Client: One glutamate on this haloacid dehalogenase sits clasped by my nanobody's CDR2 loop. What else makes up the interface?

The target sequence is: MEYDVLMADGEAAANAGKPITDVIFDFGNVLIYWDPVAVMTPRYSDELVEQFLDNDISGFYDVNDELDYGMSNDDGVALMRERYGDQWADMMRYYLDNFVDSLTGVVPGARVLINDLKAAGVHVWGLSNWQKDLFPIALDNFDILRSLNDRVVSGYVSLRKPNKDIYEFALQQFGIDASGAVFVDDKAMNIVGANNAGIRGVRFKDSRALRALLIDAGVKIPAVRRA

The starting nanobody is: QVQLQESGGGLVQAGGSLKLSCTASGLTSRIRGMGWFRQIARKKREFVASITGLSGRTNYLDSVKGRFIISRDDAKNTLYLQMNSLKPEDTAVYYCAAIHNLFSLRDADDYNYWGQGTQVTVSS

Folding the sequences together gives this model.
Amino acid sequence: MEYDVLMADGEAAANAGKPITDVIFDFGNVLIYWDPVAVMTPRYSDELVEQFLDNDISGFYDVNDELDYGMSNDDGVALMRERYGDQWADMMRYYLDNFVDSLTGVVPGARVLINDLKAAGVHVWGLSNWQKDLFPIALDNFDILRSLNDRVVSGYVSLRKPNKDIYEFALQQFGIDASGAVFVDDKAMNIVGANNAGIRGVRFKDSRALRALLIDAGVKIPAVRRA
Amino acid sequence: QVQLQESGGGLVQAGGSLKLSCTASGLTSRIRGMGWFRQIARKKREFVASITGLSGRTNYLDSVKGRFIISRDDAKNTLYLQMNSLKPEDTAVYYCAAIHNLFSLRDADDYNYWGQGTQVTVSS
């Protein structure tokens, strides 16, 4: 899927060219950096960390996906132990216990973009696949997440991207129409999911590229200034 | 933001060799893996080779294993693909790609950044 394109396929095609009144942001690597390597490398060798984060070896992403769907951390570790063995489950426990260290900062330009959108009268929202046991850590540590008008988190509702139902749930919870909404996510499958729910989407590259795209689509925010 | 630029493509006879380069710039400290993909017109991009950012673990498409060598020069933020014993079926546009997270390094949809591509043509 190309970057720097406002994608309006599927049910979203009817909304091509319509004004943008609402922007819905993913969190991980869109507003804040999520980097599980940063948690693991202080404790484990580079090779072992790379094996742990290889889903074909450890099942890390399969288990993480169950957590995103609402499974508890304890049940996730137990699942990993059952399916993949003690070593990977012990590493998963360590990762979950030290999760805050995976959140390595605010994506450059994200805070200024959100502030400029708000100043232009554009509403800003969150939609993230995130574990219910871990999301309070992100919310407590990053005021950019608290600054959004509202958020939908997969682990609290047992719905997840790219399934159509979580996008429909988010539209209803936010009280907004698909026609004026744009969804921003770094994963192509989640943009396809948004389009299937009638929401135009942008595959996130960086805040500067997103700003330029929104300006070209008619959003009245300042161009990026040189520092 | 990460920007990738490929070079080193061209025309070569079967059995010949080429070395592709890909220079990364911008927020390169966020890169956890890199790879090469190739595309024949109107087909989806095919995985060729990948290398991890930590240990330098490599993986290859079976049909290029033993002929192609992926490598990195971290000081220059440059990825290489040495292509030896080239065959006409290796003809494609070759793309450099980079990924934030160590997802499946074989799946193009998991890669966050892409170069513009460089043409490799192998004549028989």

Consultant: All structures and outcomes here are computed predictions, plausible but untested by experiment. That glutamate is target E50, hydrogen-bonded by binder T52, S55 and the backbone of L54. In CDR1, R32 pairs with target D35, while CDR3 reaches target W34, L53, Y61 and R203.

Client: The first trial changes S to H at position 55 and F to W at position 103 of the binder. The serine bonds to target E50, and the phenylalanine rests against target W34, Y61 and K187.

Consultant: Predicted binding is about the same, so the start remains the running best. H55 keeps only the backbone hydrogen bond to target E50 but adds packing nearby. W103 trades target K187 for P36 and F60. Gains and losses may cancel.

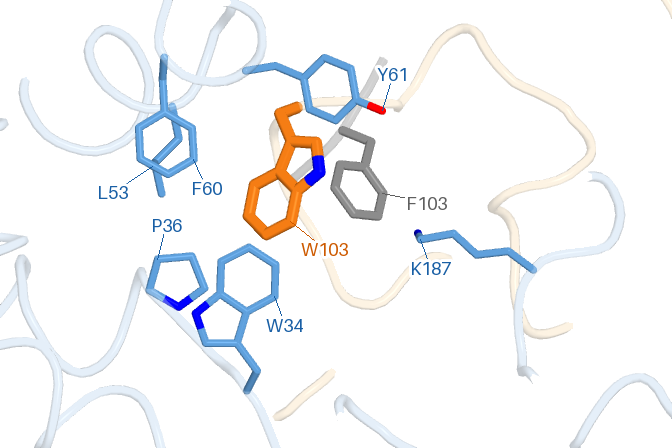
F to W at position 103 near target W34, F60 and Y61, with the old side chain gray, the new one orange and target residues blue. Throughout, dashed lines are the polar contacts of just the one model drawn; the text follows the consensus of the predictions, so the two can differ.

Client: What about S to R at position 55, again beside target E50, with H to T at position 100, where histidine grazes target N29?

Consultant: The modelled interaction gets far weaker, and both are dropped. No reliable binding geometry emerges, so contacts cannot say which edit is responsible.

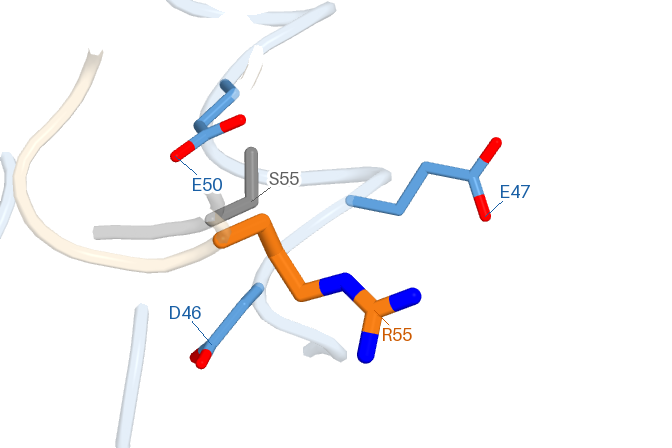
S to R at position 55, beside target D46, E47 and E50.

Client: And S to E at position 55 with Y to F at position 111? The serine holds target E50, and the tyrosine's backbone bonds to target Y3 and R203.

Consultant: That pair is computed to be unfavorable, and the binder's placement is uncertain. A glutamate might be repelled by target D46, E47 and E50, though its effect is not isolated.

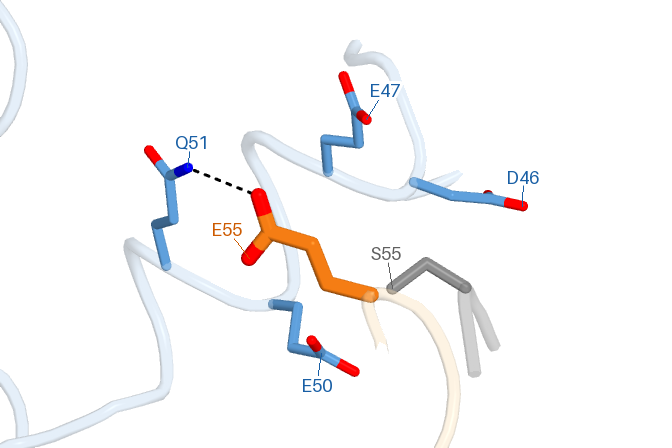
S to E at position 55, near target D46, E47, E50 and Q51.

Client: Next come T to K at position 52 and S to N at position 55. Both old side chains hydrogen-bond to target E50.

Consultant: By the model, this design is far less likely to bind, so the start stays. It has no dependable pose to inspect, but small hydroxyl groups may fit around that carboxylate better than longer side chains.

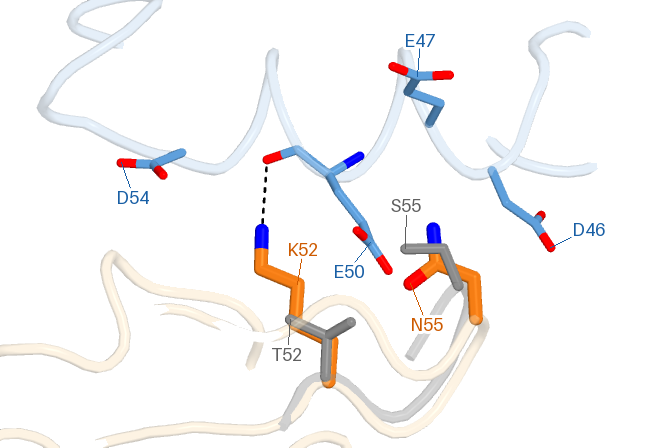
T to K at position 52 and S to N at position 55, around target E50 and D54.

Client: How about L to M at position 102 and F to R at position 103? The leucine lies on target E50 and L53, the phenylalanine on target W34, Y61 and K187.

Consultant: Predicted binding is stronger, and this becomes the running best. M102 keeps the leucine's partners, while R103 stays against target Y61 and forms a salt bridge with target D65. Arginine can lie along a ring while reaching an acid, which plausibly helps, although the two edits share the credit.

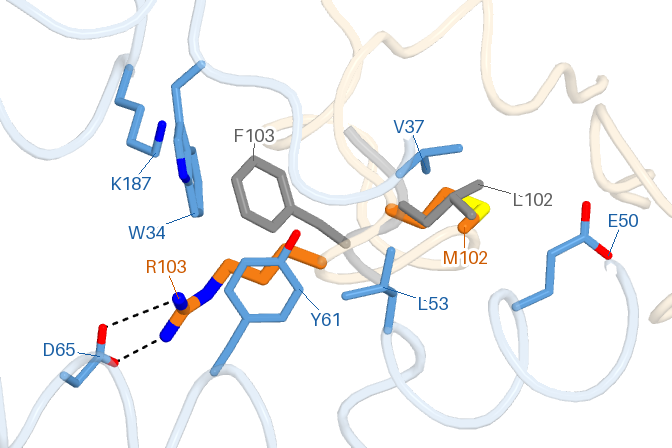
L to M at position 102 and F to R at position 103, with target L53, Y61 and D65.

Client: Binder R57 forms a salt bridge with target D54. What follows from R to G at position 57?

Consultant: The modelled interaction gets weaker, so arginine stays. Glycine makes no lasting contact, suggesting that the charge pair matters here or that the loop becomes too flexible.

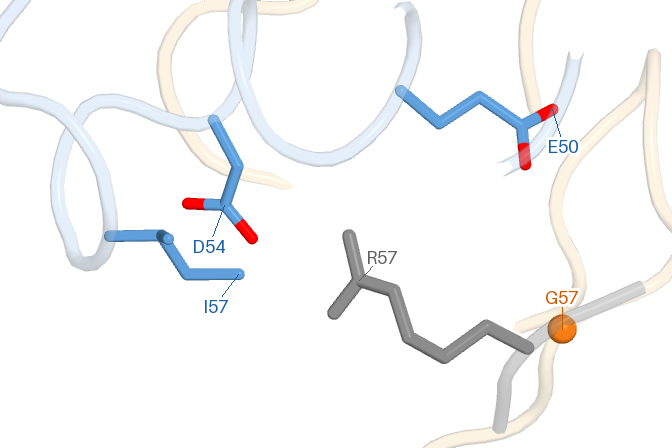
R to G at position 57, near target E50, D54 and I57.

Client: And R to T at position 30, where arginine leans on target Y33?

Consultant: Predicted binding is essentially unchanged, and the edit is not kept. Threonine touches target Y33 and D35, so a shorter side chain seems able to supply the packing.

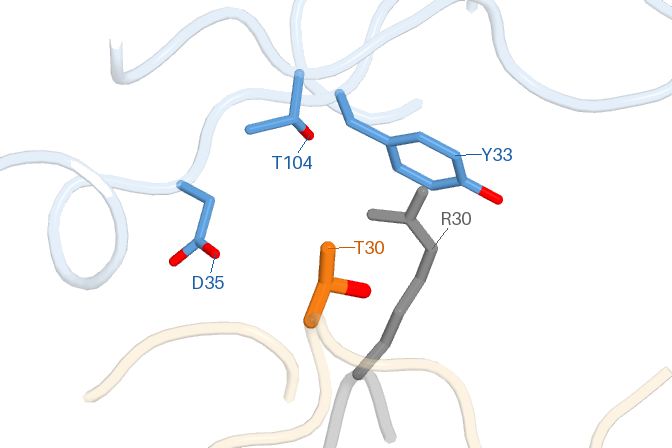
R to T at position 30, with target Y33, D35 and T104.

Client: Take R to V at position 32 with S to H at position 55. The arginine pairs with target D35 and touches V37; the serine contacts target E47 and E50.

Consultant: The pair is computed to be roughly neutral, leaving the running best in place. V32 loses the salt bridge, and H55 retains the backbone bond to target E50. Binder S29 and R30 now engage target D35, which may compensate.

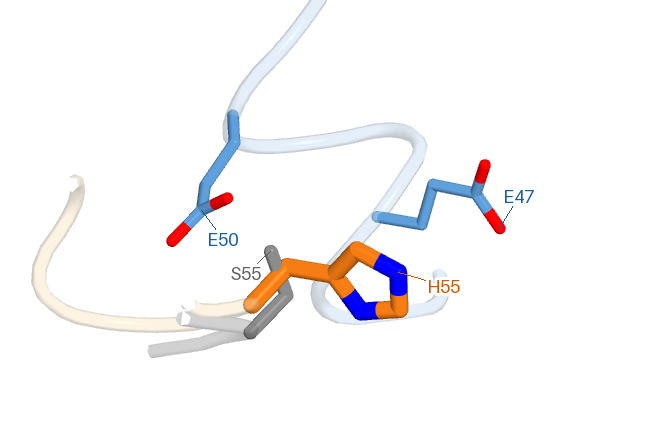
S to H at position 55, beside target E47 and E50.

Client: What of N to Y at position 112 and Y to Q at position 113? The asparagine's backbone bonds to target Y3, and the tyrosine brushes target Y3 and K205.

Consultant: The design is about as likely to bind, by the model, and neither edit carries forward. Y112 only skims target Y3, as Q113 does target K205. These contacts appear peripheral.

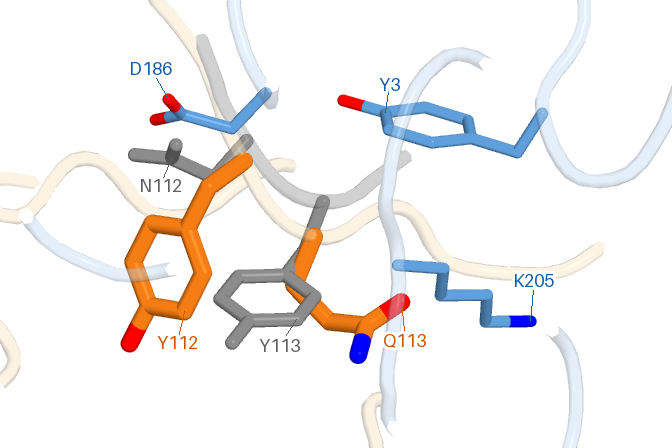
N to Y at position 112 and Y to Q at position 113, near target Y3, D186 and K205.

Client: Then G to S at position 53 and H to L at position 100? The glycine just reaches target E50, and the histidine has no regular partner in the running best.

Consultant: This is computed to be favorable, and both edits are kept. The contacts do not explain it: S53 still hardly meets target E50, L100 has no steady partner, and binder M102 loosens from target E50. An effect on loop shape is possible.

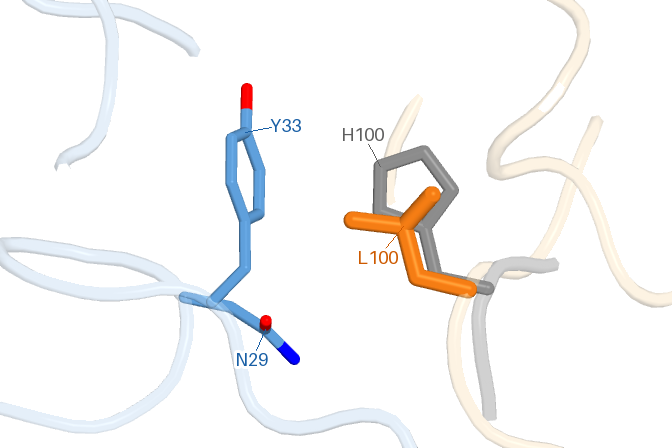
H to L at position 100, with target N29 and Y33.

Client: Now L to I at position 100 and M to R at position 102. The leucine lacks a steady contact, and the methionine lightly touches target E50, L53 and Y61.

Consultant: Predicted binding is far weaker, so both are discarded. I100 grazes target N29, and R102 hydrogen-bonds to the backbone of target E50 and, through its own backbone, to target Y61. Charge beside target L53, or a branch close to the loop's backbone, may cost more than those bonds return.

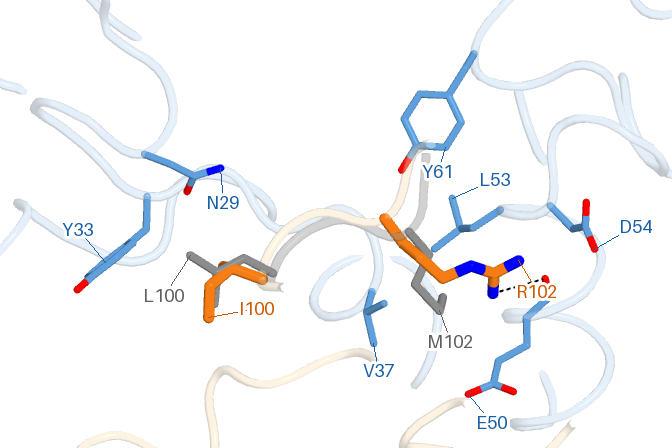
L to I at position 100 and M to R at position 102, near target N29, E50, L53 and Y61.

Client: What does S to N at position 104 do? The serine has no persistent contact with the target.

Consultant: The modelled interaction gets stronger, making this the running best. Asparagine has no persistent contact either, but binder L54 gains packing on target T41, and binder N112 bonds to target D186. The benefit is probably indirect, perhaps through the conformation of CDR3.

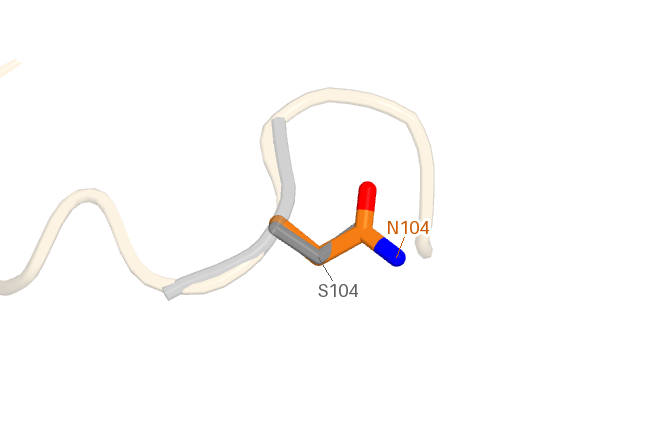
S to N at position 104, with no target residue near enough to draw.

Client: Consider L to R at position 100 and D to E at position 110. The leucine now nestles against target N29 and Y33, and the aspartate pairs with target K187.

Consultant: The model makes this less likely to bind, and it is set aside. E110 keeps the salt bridge, but R100 leaves the leucine's partners and only brushes target D186. The binder shifts, and CDR1 loses contacts with target T104 and P108, which may account for the decline.

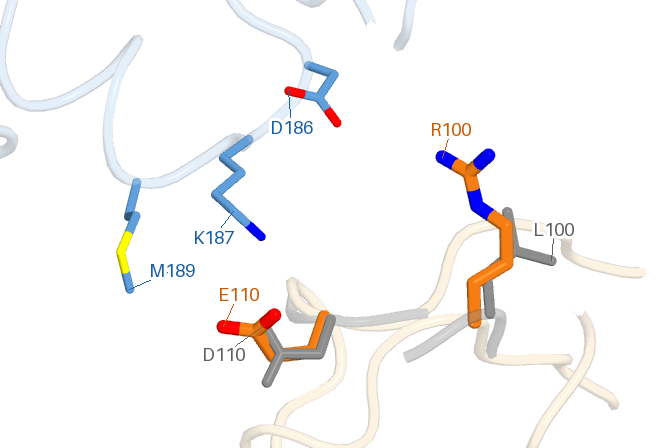
L to R at position 100 and D to E at position 110 near target D186 and K187, with the old binder overlaid on the new pose.

Client: And M to Y at position 102 alone? Methionine currently sits against target E50 and L53.

Consultant: It is computed to be unfavorable, so methionine stays. Tyrosine adds packing on target V37 and hydrogen bonds to target E50 and Y61, yet binder N101 loses its hold on target N29 and W34. The bulky ring seems to gain contacts at its neighbor's expense.

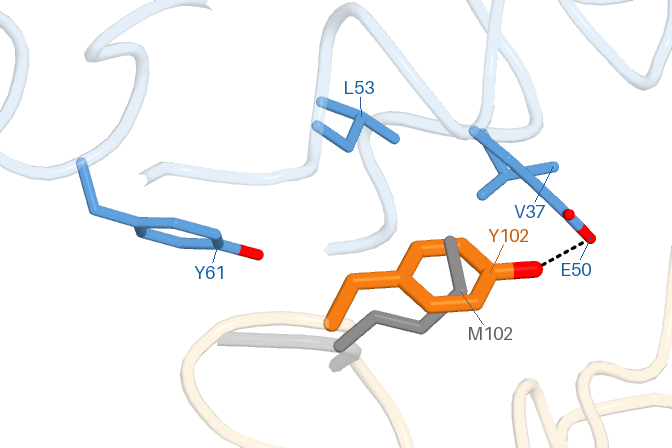
M to Y at position 102, among target V37, E50, L53 and Y61.

Client: What about N to W at position 101 with M to L at position 102? The asparagine bonds to target N29 and the backbone of target W34, while the methionine covers target E50 and L53.

Consultant: Predicted binding is weaker, and the running best stands. W101 lies against target W34, P36 and Y61 without those hydrogen bonds, and L102 moves to target D54 and N55. Since leucine fits the original spot in the starting design, tryptophan may be displacing the loop.

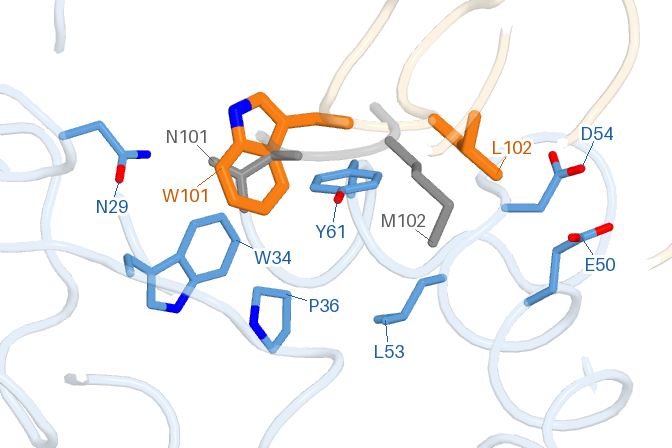
N to W at position 101 and M to L at position 102, with target N29, W34, D54 and Y61.

Client: How do L to Y at position 100 and R to A at position 103 fare? The leucine contacts target N29 and Y33, the arginine target Y61 and D65.

Consultant: The modelled interaction gets much weaker, and neither is kept. Y100 retains only target Y33, while A103 loses the salt bridge and scarcely reaches target Y61. Binder N101 also loses its bond to target N29. Removing the arginine is a likely cause, though the tyrosine may contribute.

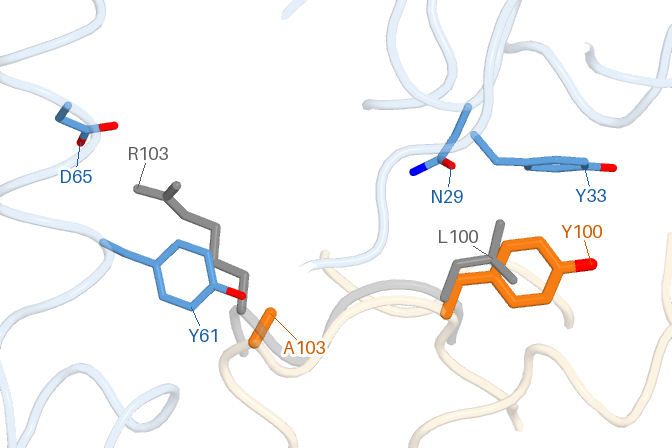
L to Y at position 100 and R to A at position 103, near target N29, Y33, Y61 and D65.

Client: And R to K at position 103 with D to E at position 109? The arginine engages target Y61 and D65; the aspartate touches target A188 and pairs with target R203.

Consultant: This design is less likely to bind, by the model, so both are dropped. E109 preserves the aspartate's contacts, but K103 meets target Y61 without the salt bridge, and binder D110 loses its pairing with target K187. Keeping the charges is apparently insufficient when their reach and shape change.

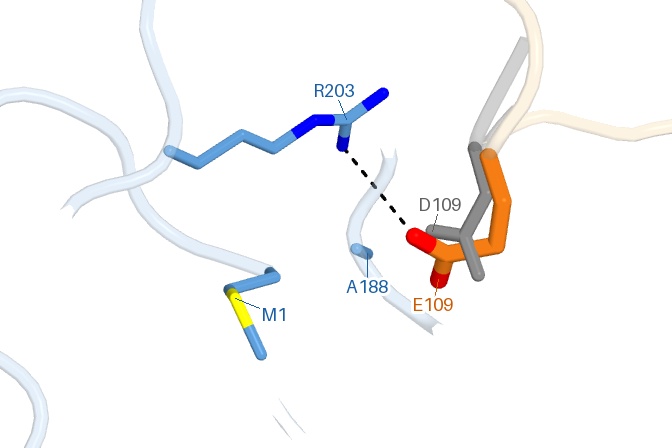
D to E at position 109, beside target A188 and R203.

Client: Which design comes out best overall?

Consultant: The one carrying S53, L100, M102, R103 and N104. Its predicted binding is far stronger than the start's, and its interface is modelled with confidence.

Its sequence is: QVQLQESGGGLVQAGGSLKLSCTASGLTSRIRGMGWFRQIARKKREFVASITSLSGRTNYLDSVKGRFIISRDDAKNTLYLQMNSLKPEDTAVYYCAAILNMRNLRDADDYNYWGQGTQVTVSS

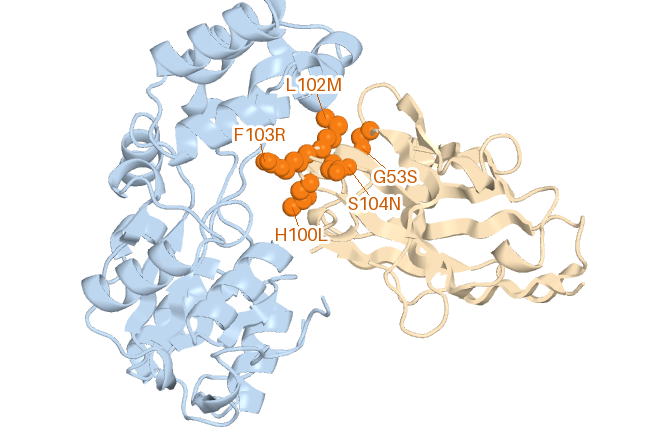
The whole final complex, with the target pale blue, the binder pale orange and side chains that differ from the start as orange spheres.

Client: So what does this target want from a binder?

Consultant: The predictions favor small hydroxyl side chains at binder positions 52 and 55 around target E50, with L54 spread over target V37, T41 and V49. In CDR3, they favor leucine at 100 against target Y33, asparagine at 101 bonding to target N29 and W34, flexible methionine at 102 on target L53, and arginine at 103 spanning target Y61 and D65. Binder D109 and D110 meet target R203 and K187, and N104 seems to help indirectly.

Binder positions 30, 32, 112 and 113 tolerate the replacements tried, as 55 does histidine. The predictions disfavor tyrosine at 102 and glycine at 57, although the arginine's salt bridge there is absent from the final interface. On evidence from paired edits only, they also argue against charged residues at 52, 55, 100 or 102, tryptophan at 101, and alanine or lysine at 103.